Tuning a minibinder against dTDP-4-dehydrorhamnose 3,5-epimerase

The starting design was a 76-residue helical minibinder that rested its third and fourth helices against a bacterial dTDP-4-dehydrorhamnose 3,5-epimerase. Every structure and binding outcome described here was computed rather than measured.

Target sequence: MNVEETTISGVYRIHPRVHVDGRGEFWRAFCREQLGLLGIGFDVCQSNVSVNQHRHTLRGFHYQRPPSAEQKILTVVTGSVEVAIVDVRGDSATCGRHEIFRFDDGDRSSLLVAAGCATGFLTLADQTIVHYQMSDFYQPDAYTGFRFDDPQVGVRWSAEPAVISERDLELGPFVVSEP

Starting binder: MTRKEFNALTPEEQDEYLSEEAKEELADQLANAAKFFKAKSKKNGGDGELSEEDEKNMKKLRKLIPWDLTFGEELF

The predicted pose of the binder on its target:
């Protein structure tokens, strides 16, 4: 796999080697050993899947606050998505900054998200399936987030959300995460 | 061949199992790893060179990647 840095520390784009034959495509989506040799520690604790039936479904922004150190790996299995990552870490030089990543249909790359970074996405196709690998367990008391349209963060989504949960609509403003 | 047996081979002996396409992929992945280590060094206030730990990890990657490109891909 090839690993590409982003503008946010601890956030990486991972490019697998994809094998193609008459059956379709095959690739290794995760290798703990290769990531570890690159100085990236990641132990999968839980894996999640979302099936997003409608285009312009929005989820986020979500993260787990300390003492949880939840990293994530997101892969678009099918469909298309726009992912925004927001640095929430109070001790980070890039605190409050965001970066937007586009994953078009057939993009086999994944996004590794540091602990203390919030994740949000907007689907760009119907029937978009996102797979997640989490490096910590879900902790209801640590699980938190902020509004997708928070003006302090200033993420400019390519479209208005057509589908969003009440829980995500009720999220508060962006607040810096203390270490 | 087991992974332990493959890892006991020299790099030259391991390369005998690689196709020309696999040798190109190996070179590409090692170049990416070196670039990644240098970029992290610069971001952390370093000189942008490989550390002794980076060199050690490059040697381990040099064994892991050829294994993956040969026997590790037999499940594909």
């Amino acid at each position: 796999m090839n690993v590409e840095e982003t503008t946010i520390s601890g956030v990486y784009r991972i490019h697998p080697r994809v094998h193609v034959d008459g059956r379709g495509e095959f690739w290794r989506a995760f290798c703990r050993e290769q990531l570890g040799l690159l100085g990236i520690g990641f132990d999968v604790c839980q894996s999640n899947v979302s099936v997003n039936q409608h285009r312009h479904t929005l989820r986020g922004f979500h993260y787990q606050r300390p003492p949880s150190a939840e990293q994530k790996i997101l892969t678009v299995v099918t469909g298309s998505v726009e992912v925004a990552i927001v640095d929430v870490r109070g001790d980070s030089a890039t605190c409050g900054r965001h970066e937007i990543f586009r994953f078009d249909d057939g993009d086999r790359s994944s996004l590794l998200v540091a602990a203390g970074c919030a994740t949000g996405f907007l689907t760009l196709a119907d029937q978009t399936i996102v797979h997640y690998q989490m490096s910590d367990f879900y902790q209801p008391d640590a699980y938190t987030g902020f509004r997708f349209d928070d003006p302090q963060v200033g993420v400019r989504w390519s479209a208005e959300p057509a589908v969003i949960s009440e829980r995500d609509l009720e999220l508060g403003p962006f607040v810096v995460s203390e270490p | 061949m087991t992974r332990k047996e493959f890892n006991a081979l020299t790099p030259e002996e391991q390369d005998e199992y690689l196709s020309e396409e696999a040798k190109e992929e190996l070179a590409d992945q090692l170049a990416n790893a070196a670039k990644f280590f240098k970029a992290k060094s610069k971001k952390n206030g370093g000189d942008g060179e490989l550390s002794e730990e980076d060199e050690k990890n490059m040697k381990k990657l040099r064994k892991l990647i050829p294994w993956d490109l040969t026997f590790g891909e037999e499940l594909f």

Helix 3 ran beside the target's N-terminal strand and set binder F36 into a largely hydrophobic patch formed by target V3, E5, Y12, L38 and I40. Helix 4 crossed the target helix bearing E33, Q34 and L37, then reached a target loop spanning R17 to R28. Each variant was made from the best design so far, the incumbent.

The first variant was A39V/L64A. Binder A39 had only grazed target E5, whereas L64, in helix 4, had lain against target E33 and Q34. Compared with the incumbent, the variant showed a large loss of predicted affinity. The binder could not be placed reliably, so its new contacts were unknown. Lost leucine packing was a plausible cause, though the two mutations were not separated.

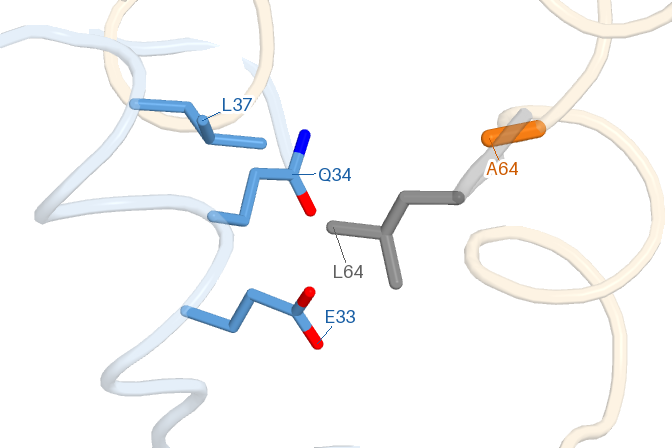
L64A, overlaid on the earlier pose near target E33, Q34 and L37, with the old side chain gray, the new one orange and target residues blue. In every panel, a dashed line is a polar contact in that particular model; the text follows the consensus of the predictions, so the two can differ.

F37L changed a helix 3 phenylalanine that had touched target L38. Following this mutation, the complex showed improved predicted binding, and F37L was kept. The leucine still met target L38, and binder K40 gained a hydrogen bond to the backbone of target G39. A smaller hydrophobic group may have let the helix settle more comfortably.

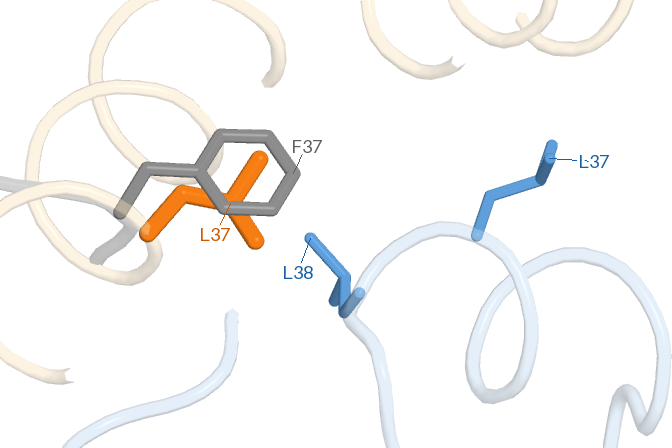
Binder F37L beside target L37 and L38.

F36N replaced the ring lodged among target V3, E5, Y12, L38 and I40. With it, computed affinity fell sharply. The asparagine reached only target V3, hydrogen bonding to its backbone. That bond apparently could not repay the cost of uncovering the hydrophobic patch.

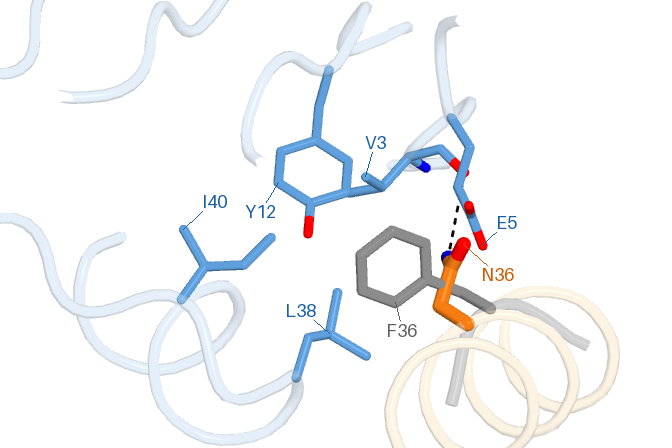
F36N among target V3, E5, Y12, L38 and I40.

F36I/D68N/G72E changed the same ring and two helix 4 residues facing target R28, where binder D68 had made a salt bridge and G72 a backbone hydrogen bond. Carrying these mutations, the binder was predicted to bind better and became the incumbent. I36 touched target V3 and E5, and N68 hydrogen bonded to target R28. E72 now bridged to that arginine and also hydrogen bonded to target H19. Moving the acid one helical turn may have served the loop better, but no single mutation could be credited.

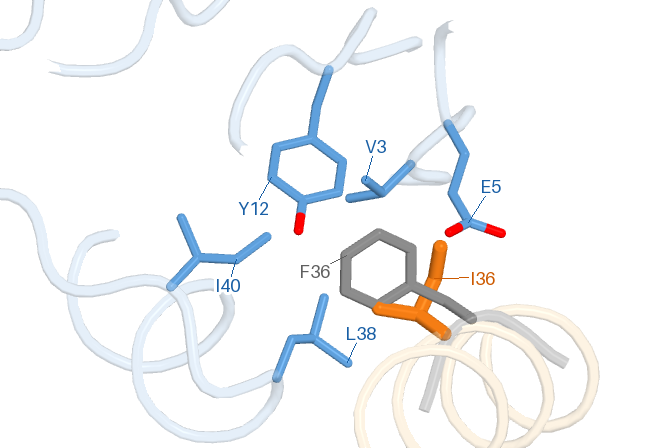
F36I with target V3, E5, Y12, L38 and I40.

I36F/N57Y restored the ring where isoleucine had met target V3 and E5, and replaced a helix 4 asparagine bonded to the backbone of target L37. For this variant, predicted affinity declined steeply. F36 recovered its original contacts, while Y57 touched target L37 without the hydrogen bond. Since phenylalanine had served in earlier incumbents, the bulky tyrosine was a reasonable, unproven suspect.

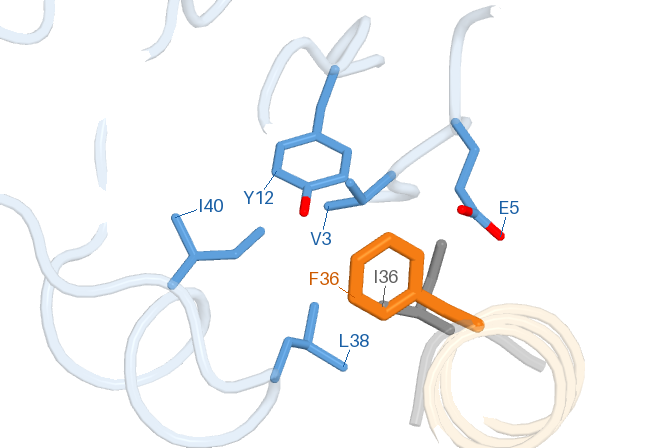
I36F facing target V3, E5, Y12, L38 and I40.

A33W enlarged a helix 3 alanine that had scarcely reached target L38. Relative to the incumbent, the binder showed a large loss of modelled affinity. The tryptophan contacted target M1, V3, Q34, L37 and L38, but binder N68 lost part of its hold on target R28. The large ring may have wedged the partners out of their preferred alignment.

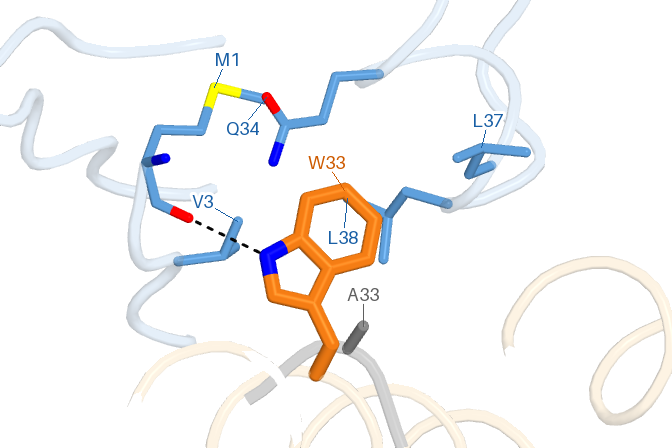
A33W among target M1, V3, Q34, L37 and L38.

F76A trimmed the binder's terminal residue, which had rested on target H19, V20, D21 and F26. Following the mutation, predicted binding was essentially unchanged, and the incumbent stayed. Alanine kept the contact with target F26 and the backbone hydrogen bond to target R23. The ring seemed to contribute little, perhaps because chain ends tend to be mobile.

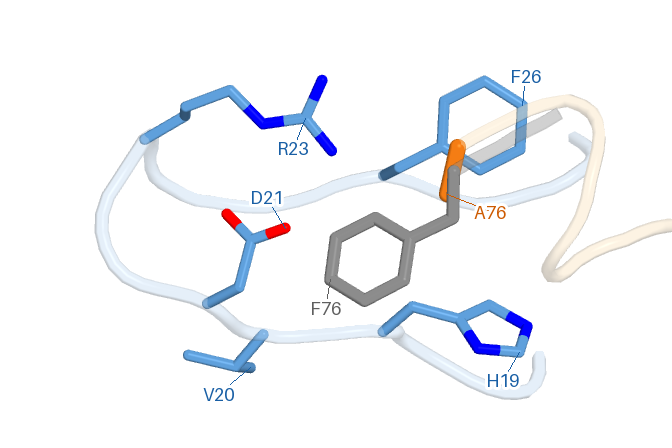
F76A near target H19, V20, D21, R23 and F26.

K43V/L64K replaced a helix 3 lysine paired with target E5 and the leucine lying on target E33 and Q34. With these mutations, predicted affinity fell a long way. V43 made no lasting contact, and K64 formed a salt bridge with target E33 but left target Q34. The new charge pair apparently did not offset the losses, which included some of binder N68's contact with target R28.

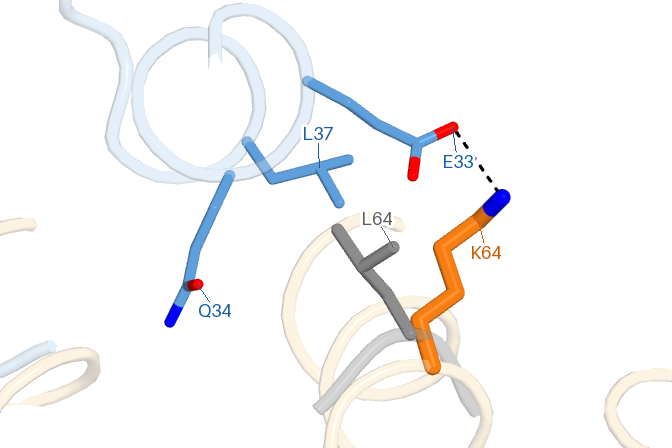
L64K beside target E33, Q34 and L37.

L37N changed the binder leucine that sat against target L38. Carrying it, the binder was expected to bind worse than the incumbent. The asparagine only brushed target L37, L38 and G39, and binder N57 lost its bond to the target backbone. Leucine and asparagine are similar in shape, which suggested that hydrophobic character mattered here.

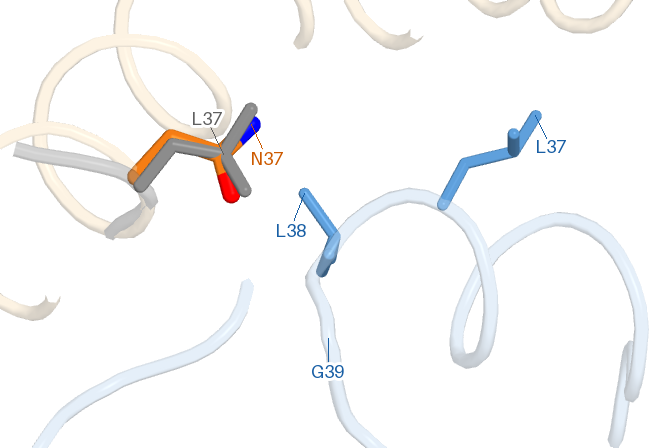
Binder L37N near target L37, L38 and G39.

I36V/E73Y altered the isoleucine on target V3 and E5 and a helix 4 glutamate that by now hardly met target H19. For this variant, computed affinity declined greatly. Y73 leaned on target H19, but V36 retained only target V3. Valine may have been too short for the patch, although the tyrosine could also have contributed.

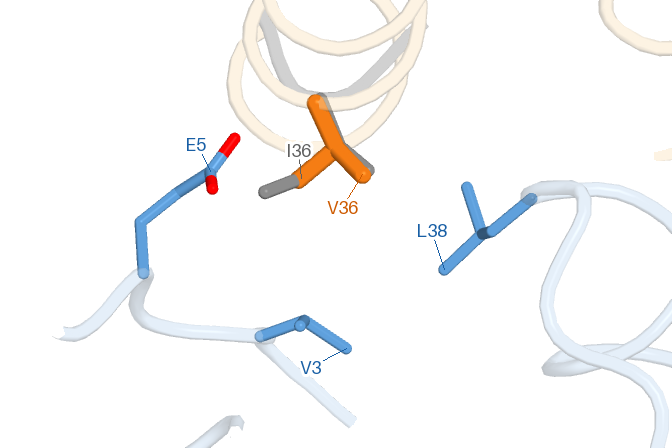
I36V with target V3, E5 and L38.

K43E/E73K reversed two charges, at the lysine bridged to target E5 and the glutamate skimming target H19. Compared with the incumbent, the binder showed a gain in predicted affinity, and both mutations were carried forward. E43 hydrogen bonded to target S9, K73 lay against target H19, and binder I36 now reached target Y12. Helix 3 may have reseated favorably, but each mutation's share was unresolved.

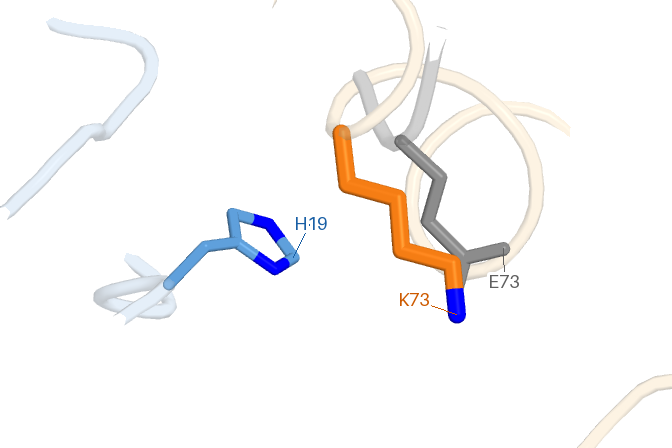
E73K beside target H19.

In K4E/D28V/L75Q, binder K4 had made no stable target contact, D28 had grazed target N2, and L75 had rested on target F26. Following these mutations, modelled binding was about the same, and none was kept. E4 and V28 remained peripheral, while Q75 exchanged the packing for a hydrogen bond to target R28, possibly an even trade.

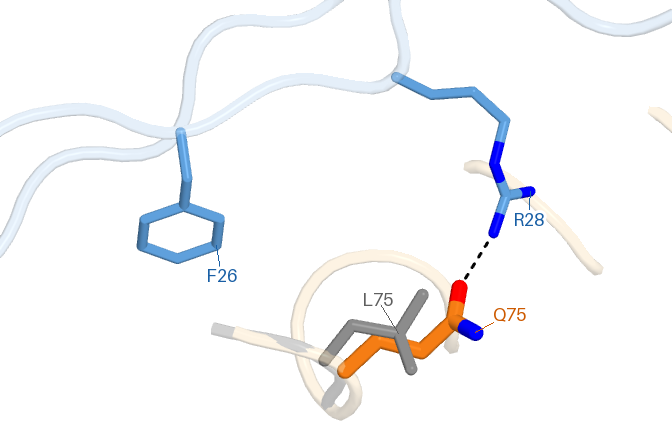
L75Q near target F26 and R28.

D28L/Q29V/N57L made three polar residues hydrophobic. Binder D28 had grazed target N2, Q29 had touched target M1 and N2 and bonded to target Q34, and N57 had bonded to the backbone of target L37. With these mutations, predicted affinity fell. L28 and V29 both met target N2, and L57 met target L37, but both hydrogen bonds were gone. Nonpolar contact seemed an inadequate substitute.

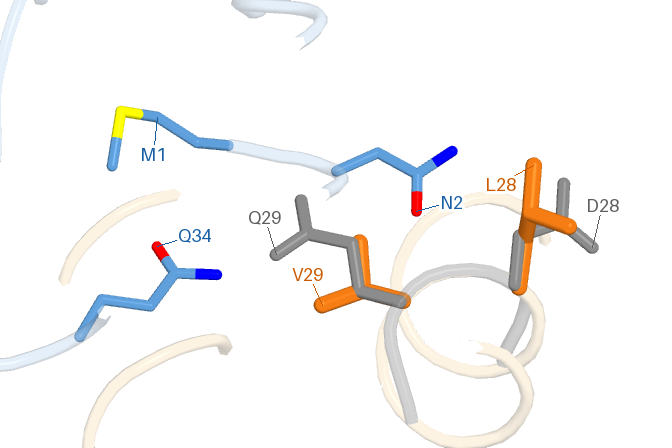
Q29V and D28L with target M1, N2 and Q34.

L64Q changed only the leucine on target E33 and Q34. Carrying it, the binder was predicted to bind far worse. Glutamine kept both neighbors and added a hydrogen bond to target E33, so the local contacts did not explain the drop. Leucine perhaps covered the carbon stems of these polar side chains without the cost of stripping water from an amide.

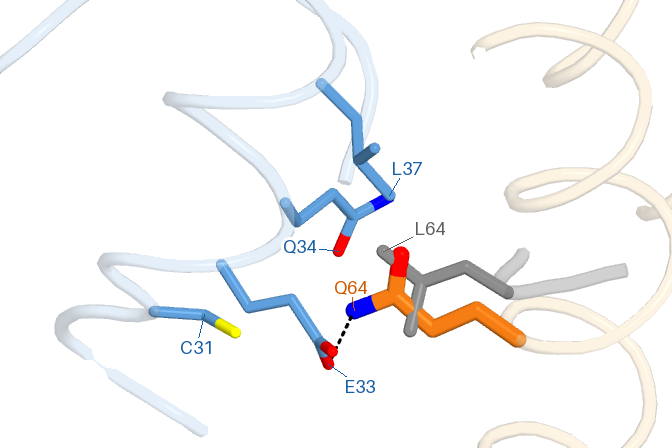
L64Q among target C31, E33, Q34 and L37.

K40Q/L75Q replaced a helix 3 lysine lying over target G39 and the leucine on target F26. For this variant, modelled affinity declined. Both contacts survived, and new hydrogen bonds joined Q40 to target Y12 and the target L38 backbone, and Q75 to target R28. However, binder I36 lost touch with target L38. Because L75Q had appeared in a neutral variant, K40Q was the likelier cause.

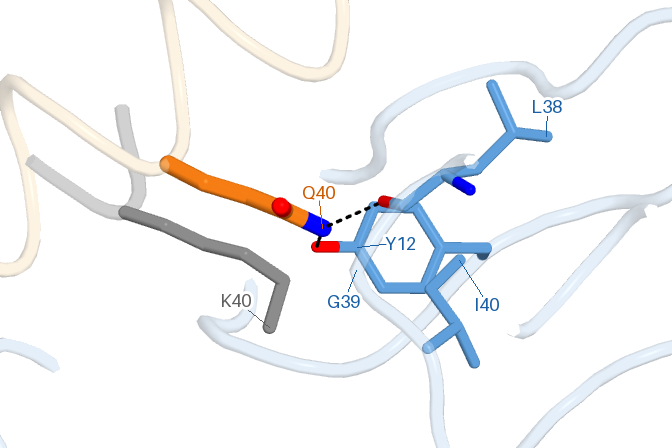
K40Q near target Y12, L38, G39 and I40.

D28V, on its own, changed the helix 3 aspartate at the fringe of target N2. Against the incumbent, the binder showed no real change in predicted affinity, and the mutation was not adopted. Valine barely reached target N2 either, suggesting a tolerant edge position.

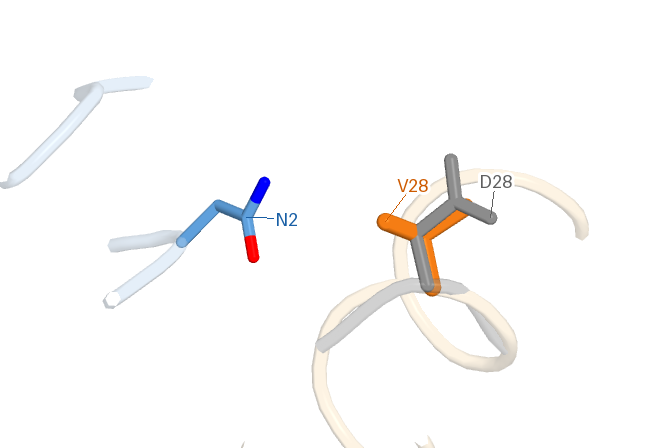
D28V beside target N2.

In I36K/K40R/K73S, binder I36 had covered target V3, E5, Y12 and L38, K40 had touched target G39, and K73 had touched target H19. Following these mutations, computed binding was severely impaired. K36 formed a salt bridge with target E5 but lost target L38, R40 stayed on target G39, and S73 nearly let go of target H19. A charge in the hydrophobic patch was probably costly, though it was not tested alone.

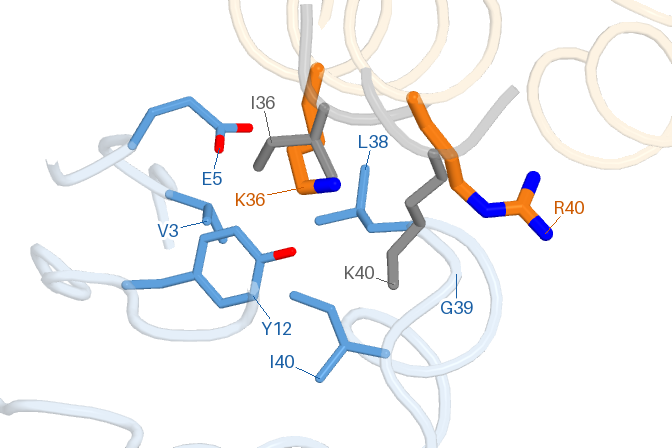
I36K and K40R among target V3, E5, Y12, L38, G39 and I40.

K40V/K60H/E72Y changed the lysines resting on target G39 and L37 and the glutamate bonded to target H19 and R28. With these mutations, predicted affinity dropped sharply. V40 and H60 kept their predecessors' partners. Y72 lay against target H19, F26 and R28 and bonded to the arginine's backbone, but the salt bridge and the histidine hydrogen bond disappeared. Their loss was a plausible cause, as was binder I36 slipping off target L38.

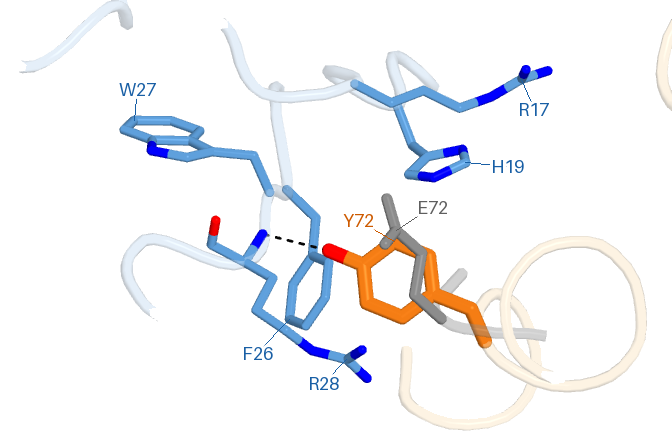
E72Y near target R17, H19, F26, W27 and R28.

The best design overall carried F36I/F37L/K43E/D68N/G72E/E73K. Its interface was modelled with confidence, and it was predicted to bind far better than the start.

Final binder: MTRKEFNALTPEEQDEYLSEEAKEELADQLANAAKILKAKSKENGGDGELSEEDEKNMKKLRKLIPWNLTFEKELF

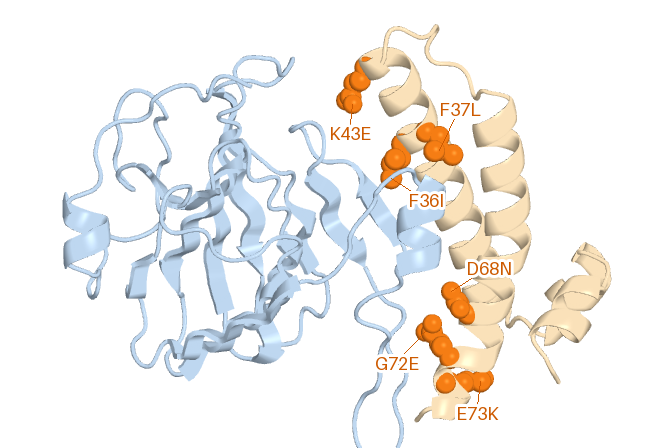
The final complex, with the target pale blue, the binder pale orange and side chains that differ from the start as orange spheres.

Taken together, the predictions favored moderately sized hydrophobic side chains at three binder positions: 36 on the patch around target V3, Y12 and L38, 37 against target L38, and 64 over target E33 and Q34. The best design held isoleucine, leucine and leucine there, and a lone polar substitution at any of these positions lowered predicted affinity. Binder position 33 did much better as alanine than as tryptophan.

Around these residues, the predictions favored specific polar partners, although the evidence came from combined mutations. Binder N68 and E72 held target R28, E72 and K73 met target H19, E43 reached target S9, Q29 bonded to target Q34, and N57 bonded to the backbone of target L37. Every variant that replaced binder K40 fared worse, whereas positions 28 and 76 tolerated the single changes tried. The predictions argued against giving up hydrophobic packing for an extra hydrogen bond or salt bridge, and against adding bulk merely to touch more of the target.